Target, a bacterial nucleotidyltransferase: MRPETLVRDYRAACDKLAAAMRKKDPSELERAGAIQYFELAFELGWKACKAKAEELGLTEVRSPRAALREAMAQKWIRDETRWLEMLEARNRMAHVYSAEQALEVFGRLADFSRALGQLAQALEGLAETK

Starting antibody Fv: VH: DVQLQESGPSLVKPSQTLSLTCSVTGDSISDEAWSWIRKFPGNRLEYMGYVYDPGYTYYNPSLKSRISITRDTSKNQYYLDLNSVTTEDTATYYCANLKDDYWGQGTLVTVSA VL: DIVLTQSPATLSVTPGNSVSLSCRASQSVLIALHWYQQKSHESPRLLIKFASLLESGIPSRFSGSGSGTDFTLSINSVETEDFGMYFCQQGFSQLKTFGGGTKLEIK

Folding the sequences together gives this model.
């Protein structure tokens, strides 16, 4: 129940980010919004991974980093480098943002959006087999 | 499970330095921001600042040169030093990771002559 | 600083009734507005992240809405365990700020 809700909400957040990435010449506010939707999607994604791992009897997924390791082991994600980049971006964003740093993060969001969408599809496939 | 616990004195005299320790168990403090937050009498919460990694910190401008937040990854601890305290610094002090919603239980520090 | 103004300061309610708590920001925080509950002698507990995302383990009677400057926390069918303080917190700026709180108490 909760895992299905998490996966659905995760997909919705991924879709909002993907839609934001299709917008041409976004305003400063639209860029800030896309970054916030990335943060939301990342949180939902690792928590969905945690919930799916718990269904498998794995109880040591207690952090985003542990969720990433488990998602790699389960083959829910393939691009470890991209996911480590997302984790670094997520961990930095609450701390310092200059206009220059915001643009740097925004420039990577298209690749992040694709990786997040691939996980969403993998988790949705797991829900079907249950 | 990740747990945070504050430790330090419960009573500090005016003009002294308030020094607190946050001990973290269940996860490494590396590669995340770790914060101090205080709650005054009357339920007002104030964000004090964070430490991310060596040499990278943020401090509430209202606390400017009085505050220092440091960490020791080998002990999995981070620290608050607040210099030149007055009775207005009387509060419950929390260590926290806001991103992951980890909070210590809080420690009341009274500043009194 | 981004000032968060919560209203009302105190809300008295009979269990079973529904309530809404308001948080207004002095400038837009987009969706970076979070809600905490704090009961006496406890640490704050995150209820809602990013205005509307309900945290794991939080009852579904809690919900959040809003964006920009105006935000609402709603509790449908208040239970006795829900009484306590509620704070909003913005994560838009580096300097995180909290609202003054709303005390939810039994009528």
């Amino acid at each position: 129940m909760r895992p299905e809700t998490l996966v659905r909400d995760y997909r919705a957040a991924c879709d909002k980010l993907a839609a934001a990435m299709r917008k041409k010449d976004p305003s400063e506010l639209e860029r800030a919004g896309a970054i916030q939707y990335f943060e939301l999607a990342f949180e939902l994604g690792w928590k969905a991974c945690k919930a799916k791992a718990e269904e498998l009897g794995l109880t040591e997924v207690r952090s985003p980093r542990a969720a990433l390791r488990e998602a790699m082991a389960q083959k829910w994600i393939r691009d470890e480098t991209r996911w480590l980049e997302m984790l670094e971006a997520r961990n930095r964003m609450a701390h310092v943002y200059s206009a220059e740093q915001a643009l740097e993060v925004f420039g990577r969001l298209a690749d992040f959006s694709r990786a997040l969408g691939q996980l969403a599809q993998a988790l949705e496939g797991l829900a079907e087999t249950k | 499970d990740v747990q945070l616990q504050e430790s330090g004195p419960s009573l500090v005299k005016p003009s002294q330095t308030l020094s607190l320790t946050c001990s973290v168990t269940g996860d490494s403090i590396s590669d995340e921001a770790w914060s101090w937050i205080r709650k005054f009498p009357g339920n007002r919460l104030e964000y004090m600042g964070y430490v991310y990694d060596p040499g990278y910190t943020y401090y509430n401008p209202s606390l400017k040169s009085r505050i220092s937040i440091t960490r020791d990854t080998s002990k999995n601890q981070y620290y608050l030093d607040l210099n030149s305290v007055t009775t207005e610094d009387t509060a419950t002090y929390y260590c926290a990771n806001l991103k992951d919603d980890y909070w210590g239980q809080g420690t009341l520090v009274t500043v009194s002559a | 600083d981004i000032v968060l103004t919560q209203s009302p300061a105190t809300l008295s309610v009979t269990p079973g009734n529904s309530v809404s708590l308001s948080c207004r920001a002095s400038q837009s925080v987009l969706i970076a507005l979070h809600w905490y509950q704090q009961k006496s002698h406890e640490s704050p507990r995150l209820l809602i992240k990013f205005a509307s995302l309900l945290e794991s383990g939080i009852p579904s009677r809690f919900s959040g809405s809003g964006s920009g400057t105006d935000f609402t926390l709603s509790i449908n069918s208040v239970e006795t365990e829900d009484f306590g303080m509620y704070f909003c917190q913005q994560g838009f700026s580096q300097l995180k700020t909290f609202g003054g709180g709303t005390k939810l108490e039994i009528k």

The site was largely helical, with target Q36, Y37, L40 and the charged E43 and K47 facing VL, and R90, N91 and the H95–S98 loop facing VH and CDR-L3. All structures and changes in binding were computed, not measured. Numbering is sequential along each chain. Binder residues carry a VH or VL prefix, and all others belong to the target.

## Candidate 1

VL I31→H + VL F50→D replaced an isoleucine lying against Q36 and Y37 and a phenylalanine covering E39 and L40. With both in place, predicted binding fell sharply. No reliable pose emerged. Both swaps made nonpolar contacts polar, and the aspartate may also have been repelled by E39.

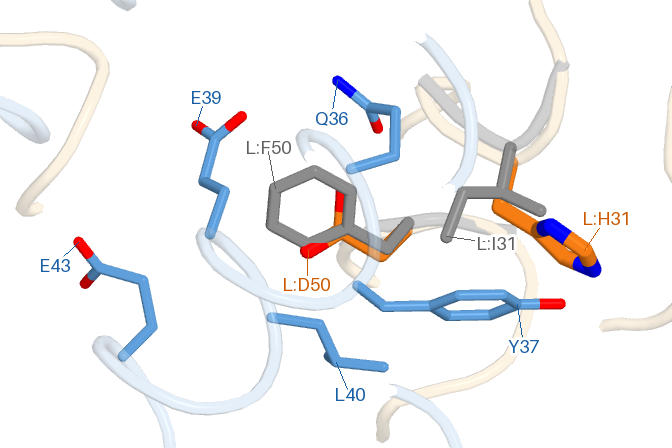
VL I31→H and VL F50→D near target Q36, Y37, E39, L40 and E43, with old side chains gray, new ones orange and target residues blue. Throughout, dashed lines are the polar contacts of just the one model drawn; the text goes by what most predictions agree on, which may be fewer bonds.

## Candidate 2

VH Y56→Q + VH Y102→Q removed tyrosines that rested on V96 and grazed R62, respectively. Predicted binding roughly matched the incumbent's, and the starting design was retained. VH Q56 only brushed Q101, and VH Q102 made no lasting contact, suggesting that neither ring had contributed much.

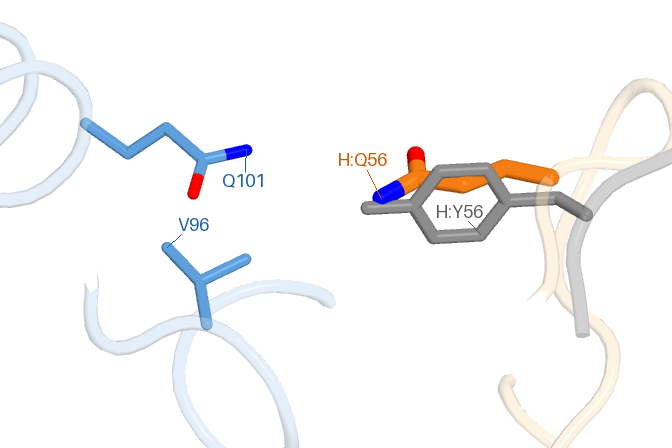
VH Y56→Q near target V96 and Q101.

## Candidate 3

In VH D31→W + VH D100→W + VL L30→I, the aspartates had formed salt bridges with R65 and R90, respectively, and the leucine had contacted L29, A32 and Q36. The variant was predicted to bind about as well as the incumbent and was not kept. VH W31 lay against R65, and VL I30 added G33 to the leucine's contacts. VH W100 made no stable contact, but VH E32 took over the pairing with R90, perhaps compensating.

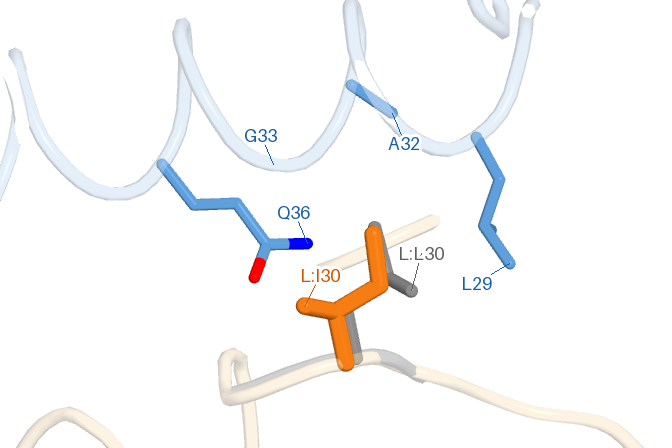
VL L30→I near target L29, A32, G33 and Q36.

## Candidate 4

VH D31→V + VH Y50→L + VL L30→M altered the partner of R65, a tyrosine that lay on H95 and hydrogen-bonded to its backbone, and the leucine beside L29, A32 and Q36. When these swaps were made, predicted binding went down. The pose was uncertain. Losing a salt bridge and an aromatic contact together was a plausible cause.

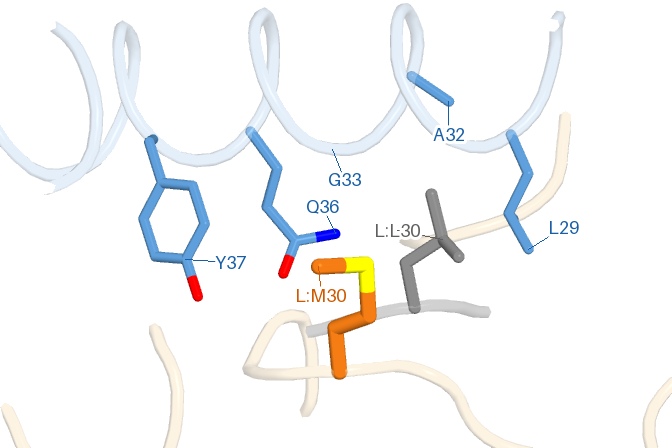
VL L30→M near target L29, A32, G33, Q36 and Y37.

## Candidate 5

VH Y52→T + VL G91→A + VL F92→M changed a tyrosine on N91 and R92, a glycine with no regular partner and a phenylalanine skimming Q36. Predicted binding surpassed that of the incumbent, which this candidate replaced. VH T52 settled against H95, the VL A91 backbone hydrogen-bonded to Y97, and VL M92 made only light contacts. VH D31 lost its hydrogen bond to N91 but paired with R92, possibly using space the tyrosine had vacated. No swap could be credited alone.

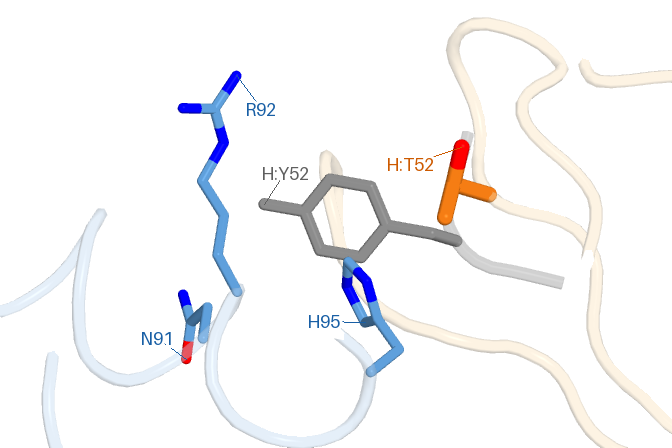
VH Y52→T near target N91, R92 and H95.

## Candidate 6

VH A33→E + VH Y50→T + VH D100→T replaced two residues touching H95 and the aspartate paired with R90. The changes decreased predicted affinity. The pose shifted, leaving VH E33 and VH T100 with glancing contacts and VH T50 with none that persisted, while VH D31 returned from R92 to R65. Weaker packing around H95 probably contributed.

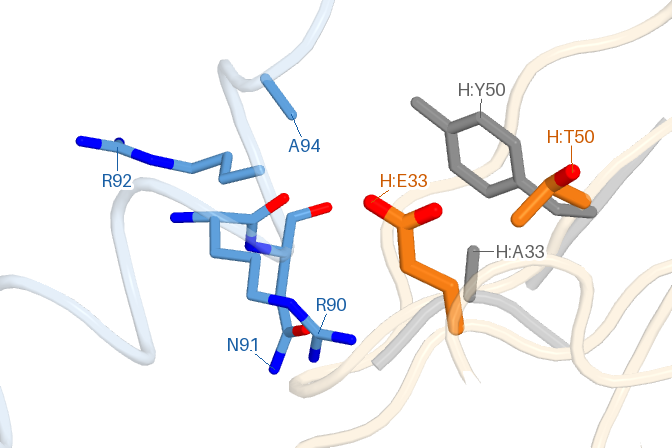
VH A33→E and VH Y50→T near target R90, N91, R92 and A94, with the old binder superposed on the new pose.

## Candidate 7

VH Y50→H + VL S93→I exchanged the tyrosine on H95 and a serine just reaching Y97. With this pair in place, computed binding fell. VH H50 preserved both the packing and the hydrogen bond, whereas VL I93 found no steady partner and VH D31 lost R92. The local contacts did not clearly explain the decline.

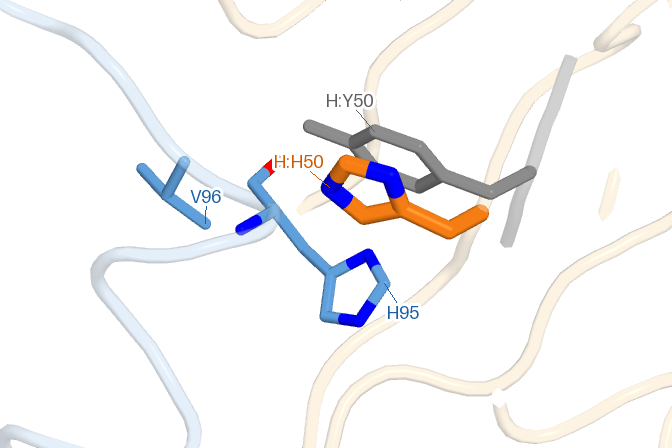
VH Y50→H near target H95 and V96.

## Candidate 8

VL K49→L + VL F50→R removed a framework lysine, paired with E43 though close to R90, and the ring over E39 and L40. The candidate greatly underperformed the incumbent in predicted binding. It gave no dependable pose. The lost salt bridge may have mattered, and with candidate 1, the result suggested that VL position 50 preferred a nonpolar ring to either charge, although neither swap was tested alone.

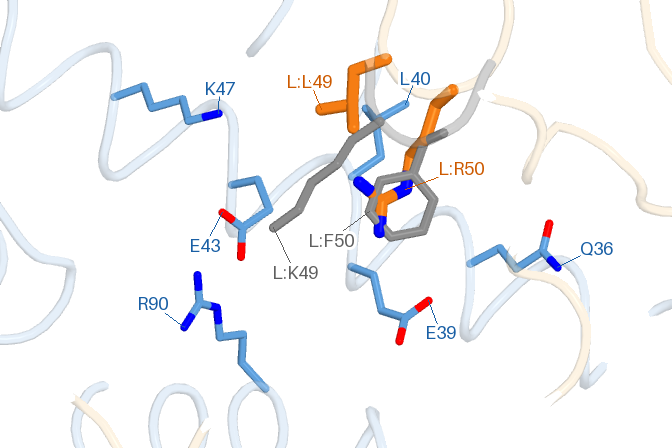
VL K49→L and VL F50→R near target Q36, E39, L40, E43, K47 and R90.

## Candidate 9

In VH A33→Y + VH K99→A + VL S93→I, the alanine had touched H95, the lysine had paired with E39 while lying against R90, and the serine had grazed Y97. The variant was a stronger predicted binder and became the incumbent. VH Y33 spread across N91, R92, H95 and V96, and the VH A99 backbone hydrogen-bonded to R90. VH D31 lost R92, but VH S28, VH I29 and VH S30 engaged S63, R65 and P64, respectively. Broader packing and removal of a positive charge beside R90 may have outweighed the lost salt bridges. VL I93, also present in candidate 7, only brushed Y97.

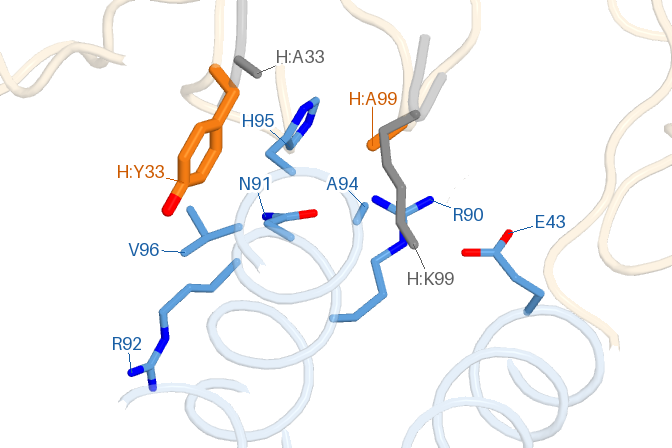
VH A33→Y and VH K99→A near target E43, R90, N91, R92, A94, H95 and V96.

## Candidate 10

VH D31→G + VH G55→K + VL M92→F altered an aspartate now touching N91 and hydrogen-bonding to H95, a glycine without stable contacts and a methionine skimming L29, A32, Q36 and Y97. On making these swaps, predicted binding dropped steeply. VL F92 rested on A32 and VH K55 found no partner. VH G31 scarcely reached N91, and the new contacts with S63–R65 disappeared, perhaps because glycine loosened CDR-H1.

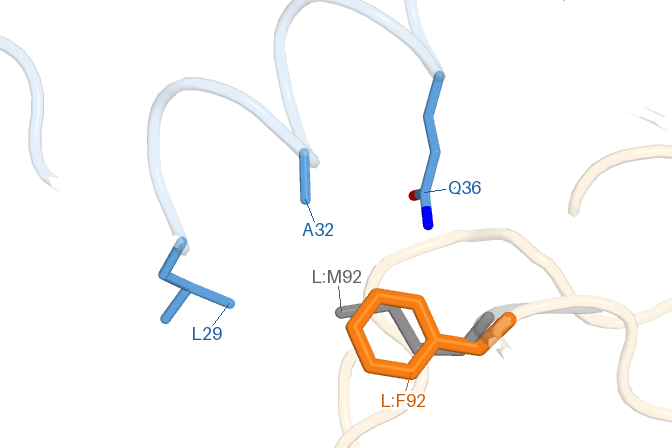
VL M92→F near target L29, A32 and Q36.

## Candidate 11

VH D31→S + VH L98→F + VL Q94→R changed the same aspartate, a leucine at the edge of H95 and a glutamine against V96. Predicted binding trailed far behind the incumbent's. With no trustworthy pose, the cause was unclear, but two larger side chains could have crowded the H95–V96 loop.

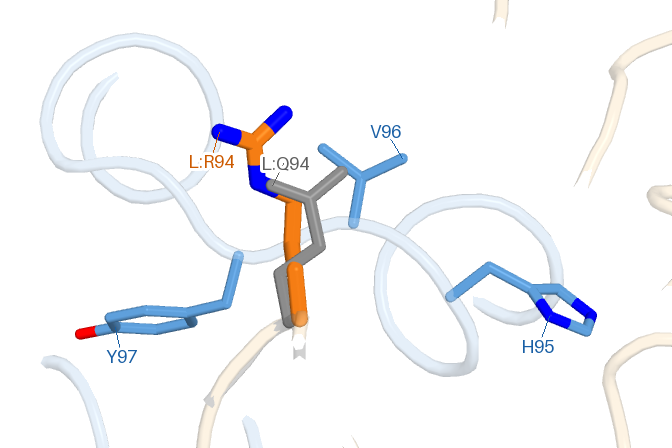
VL Q94→R near target H95, V96 and Y97, with the variant superposed on the earlier design's pose.

## Candidate 12

VH Y50→N + VH D100→E + VL L53→E replaced the ring on H95 and V96, the partner of R90 and a leucine against L40, E43 and L44. These changes markedly decreased predicted affinity. The pose was unresolved. A glutamate would be expected to suit the leucines and acidic E43 poorly, and the loss of VH Y50 may have added to the cost.

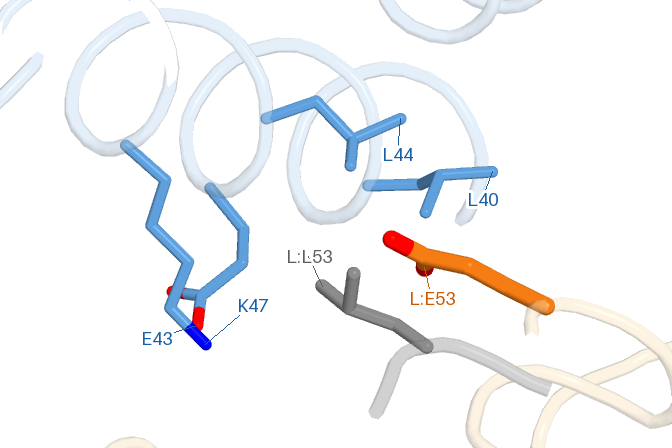
VL L53→E near target L40, E43, L44 and K47.

## Candidate 13

VL A32→G + VL K96→L changed an alanine whose backbone hydrogen-bonded to Q36 and a lysine by then only grazing A94 and H95. With both in place, predicted binding rose, giving a new incumbent. VL G32 kept only slight contact with Q36. VL L96 packed against V96, joined by VH Y47 and VH Y58 as VH Y33 and VH Y50 withdrew from it. VH L98 closed onto H95, which lost its hydrogen bond to VH D31. Leucine probably made a better neighbor for the valine than a charged lysine, though its effect was not isolated.

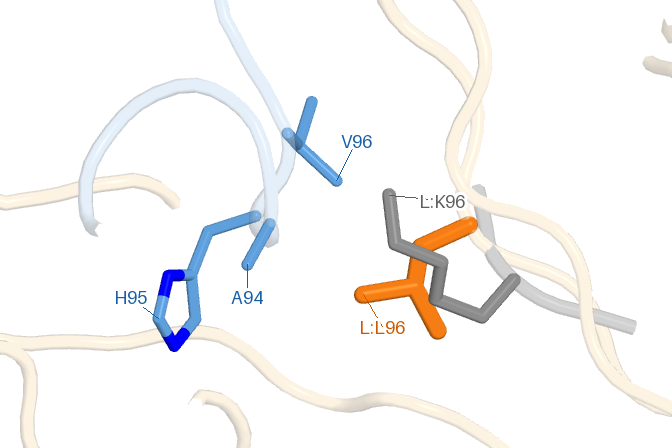
VL K96→L near target A94, H95 and V96.

## Candidate 14

VH S30→Y + VH L98→P replaced a serine, which nestled against P64 and L87 and hydrogen-bonded with R65 and N91, and the leucine on H95. The pair stood far below the incumbent in predicted binding. VH Y30 merely brushed R65, VH P98 lost H95, and the contacts of VH Y47 with V96 and VH A99 with R90 vanished. Tyrosine was probably too bulky for the serine's niche, and proline may have distorted CDR-H3.

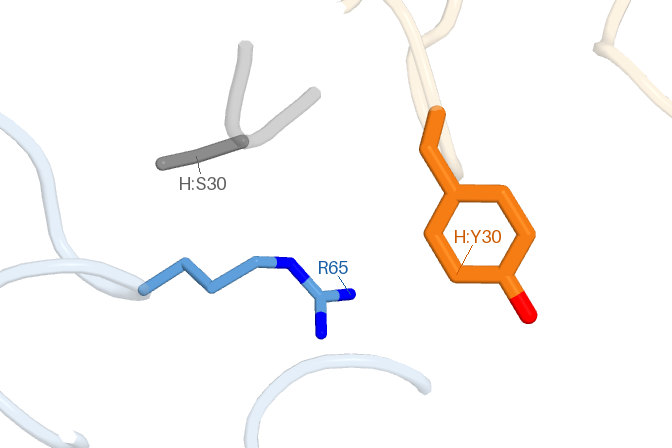
VH S30→Y near target R65, with the old binder superposed on the new pose.

## Final design

Candidate 13 was best overall, combining its swaps with those of candidates 5 and 9. It had a confidently modelled interface and far stronger predicted binding than the starting design.

Final sequence: VH: DVQLQESGPSLVKPSQTLSLTCSVTGDSISDEYWSWIRKFPGNRLEYMGYVTDPGYTYYNPSLKSRISITRDTSKNQYYLDLNSVTTEDTATYYCANLADDYWGQGTLVTVSA VL: DIVLTQSPATLSVTPGNSVSLSCRASQSVLIGLHWYQQKSHESPRLLIKFASLLESGIPSRFSGSGSGTDFTLSINSVETEDFGMYFCQQAMIQLLTFGGGTKLEIK

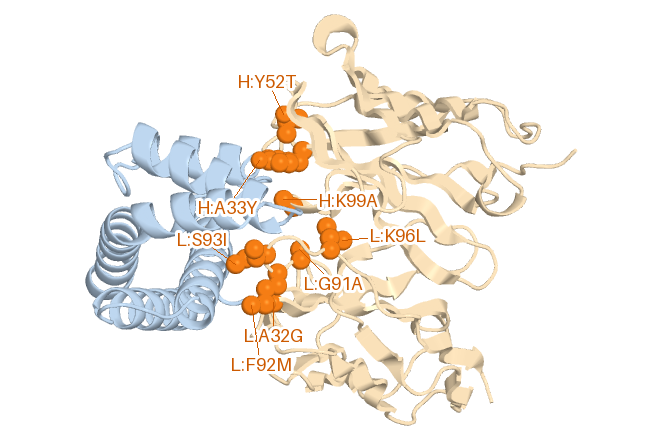
The final complex, with the target pale blue, the binder pale orange and side chains differing from the start as orange spheres.

The predictions favored aromatic and nonpolar packing around target H95 and V96, supplied by VH Y33, VH Y50, VH L98 and VL L96, with support from VH Y47 and VH Y58. Small residues suited VH positions 30, 52 and 99, with VH S30 and VH A99 hydrogen-bonding to the target. Along the Q36–L40 helix, the favored designs kept nonpolar VL L30, VL I31, VL F50 and VL L53. Salt bridges persisted from VL K49 to E43, VL E55 to K47 and VH D100 to R90, although the last appeared replaceable.

The predictions disfavored charge at VL positions 50 and 53, replacement of VH Y50 or VH L98, bulk at VH position 30 and smaller or uncharged substitutes for VH D31, with tryptophan the one tolerated exception. Because every candidate combined swaps, these preferences remained inferences.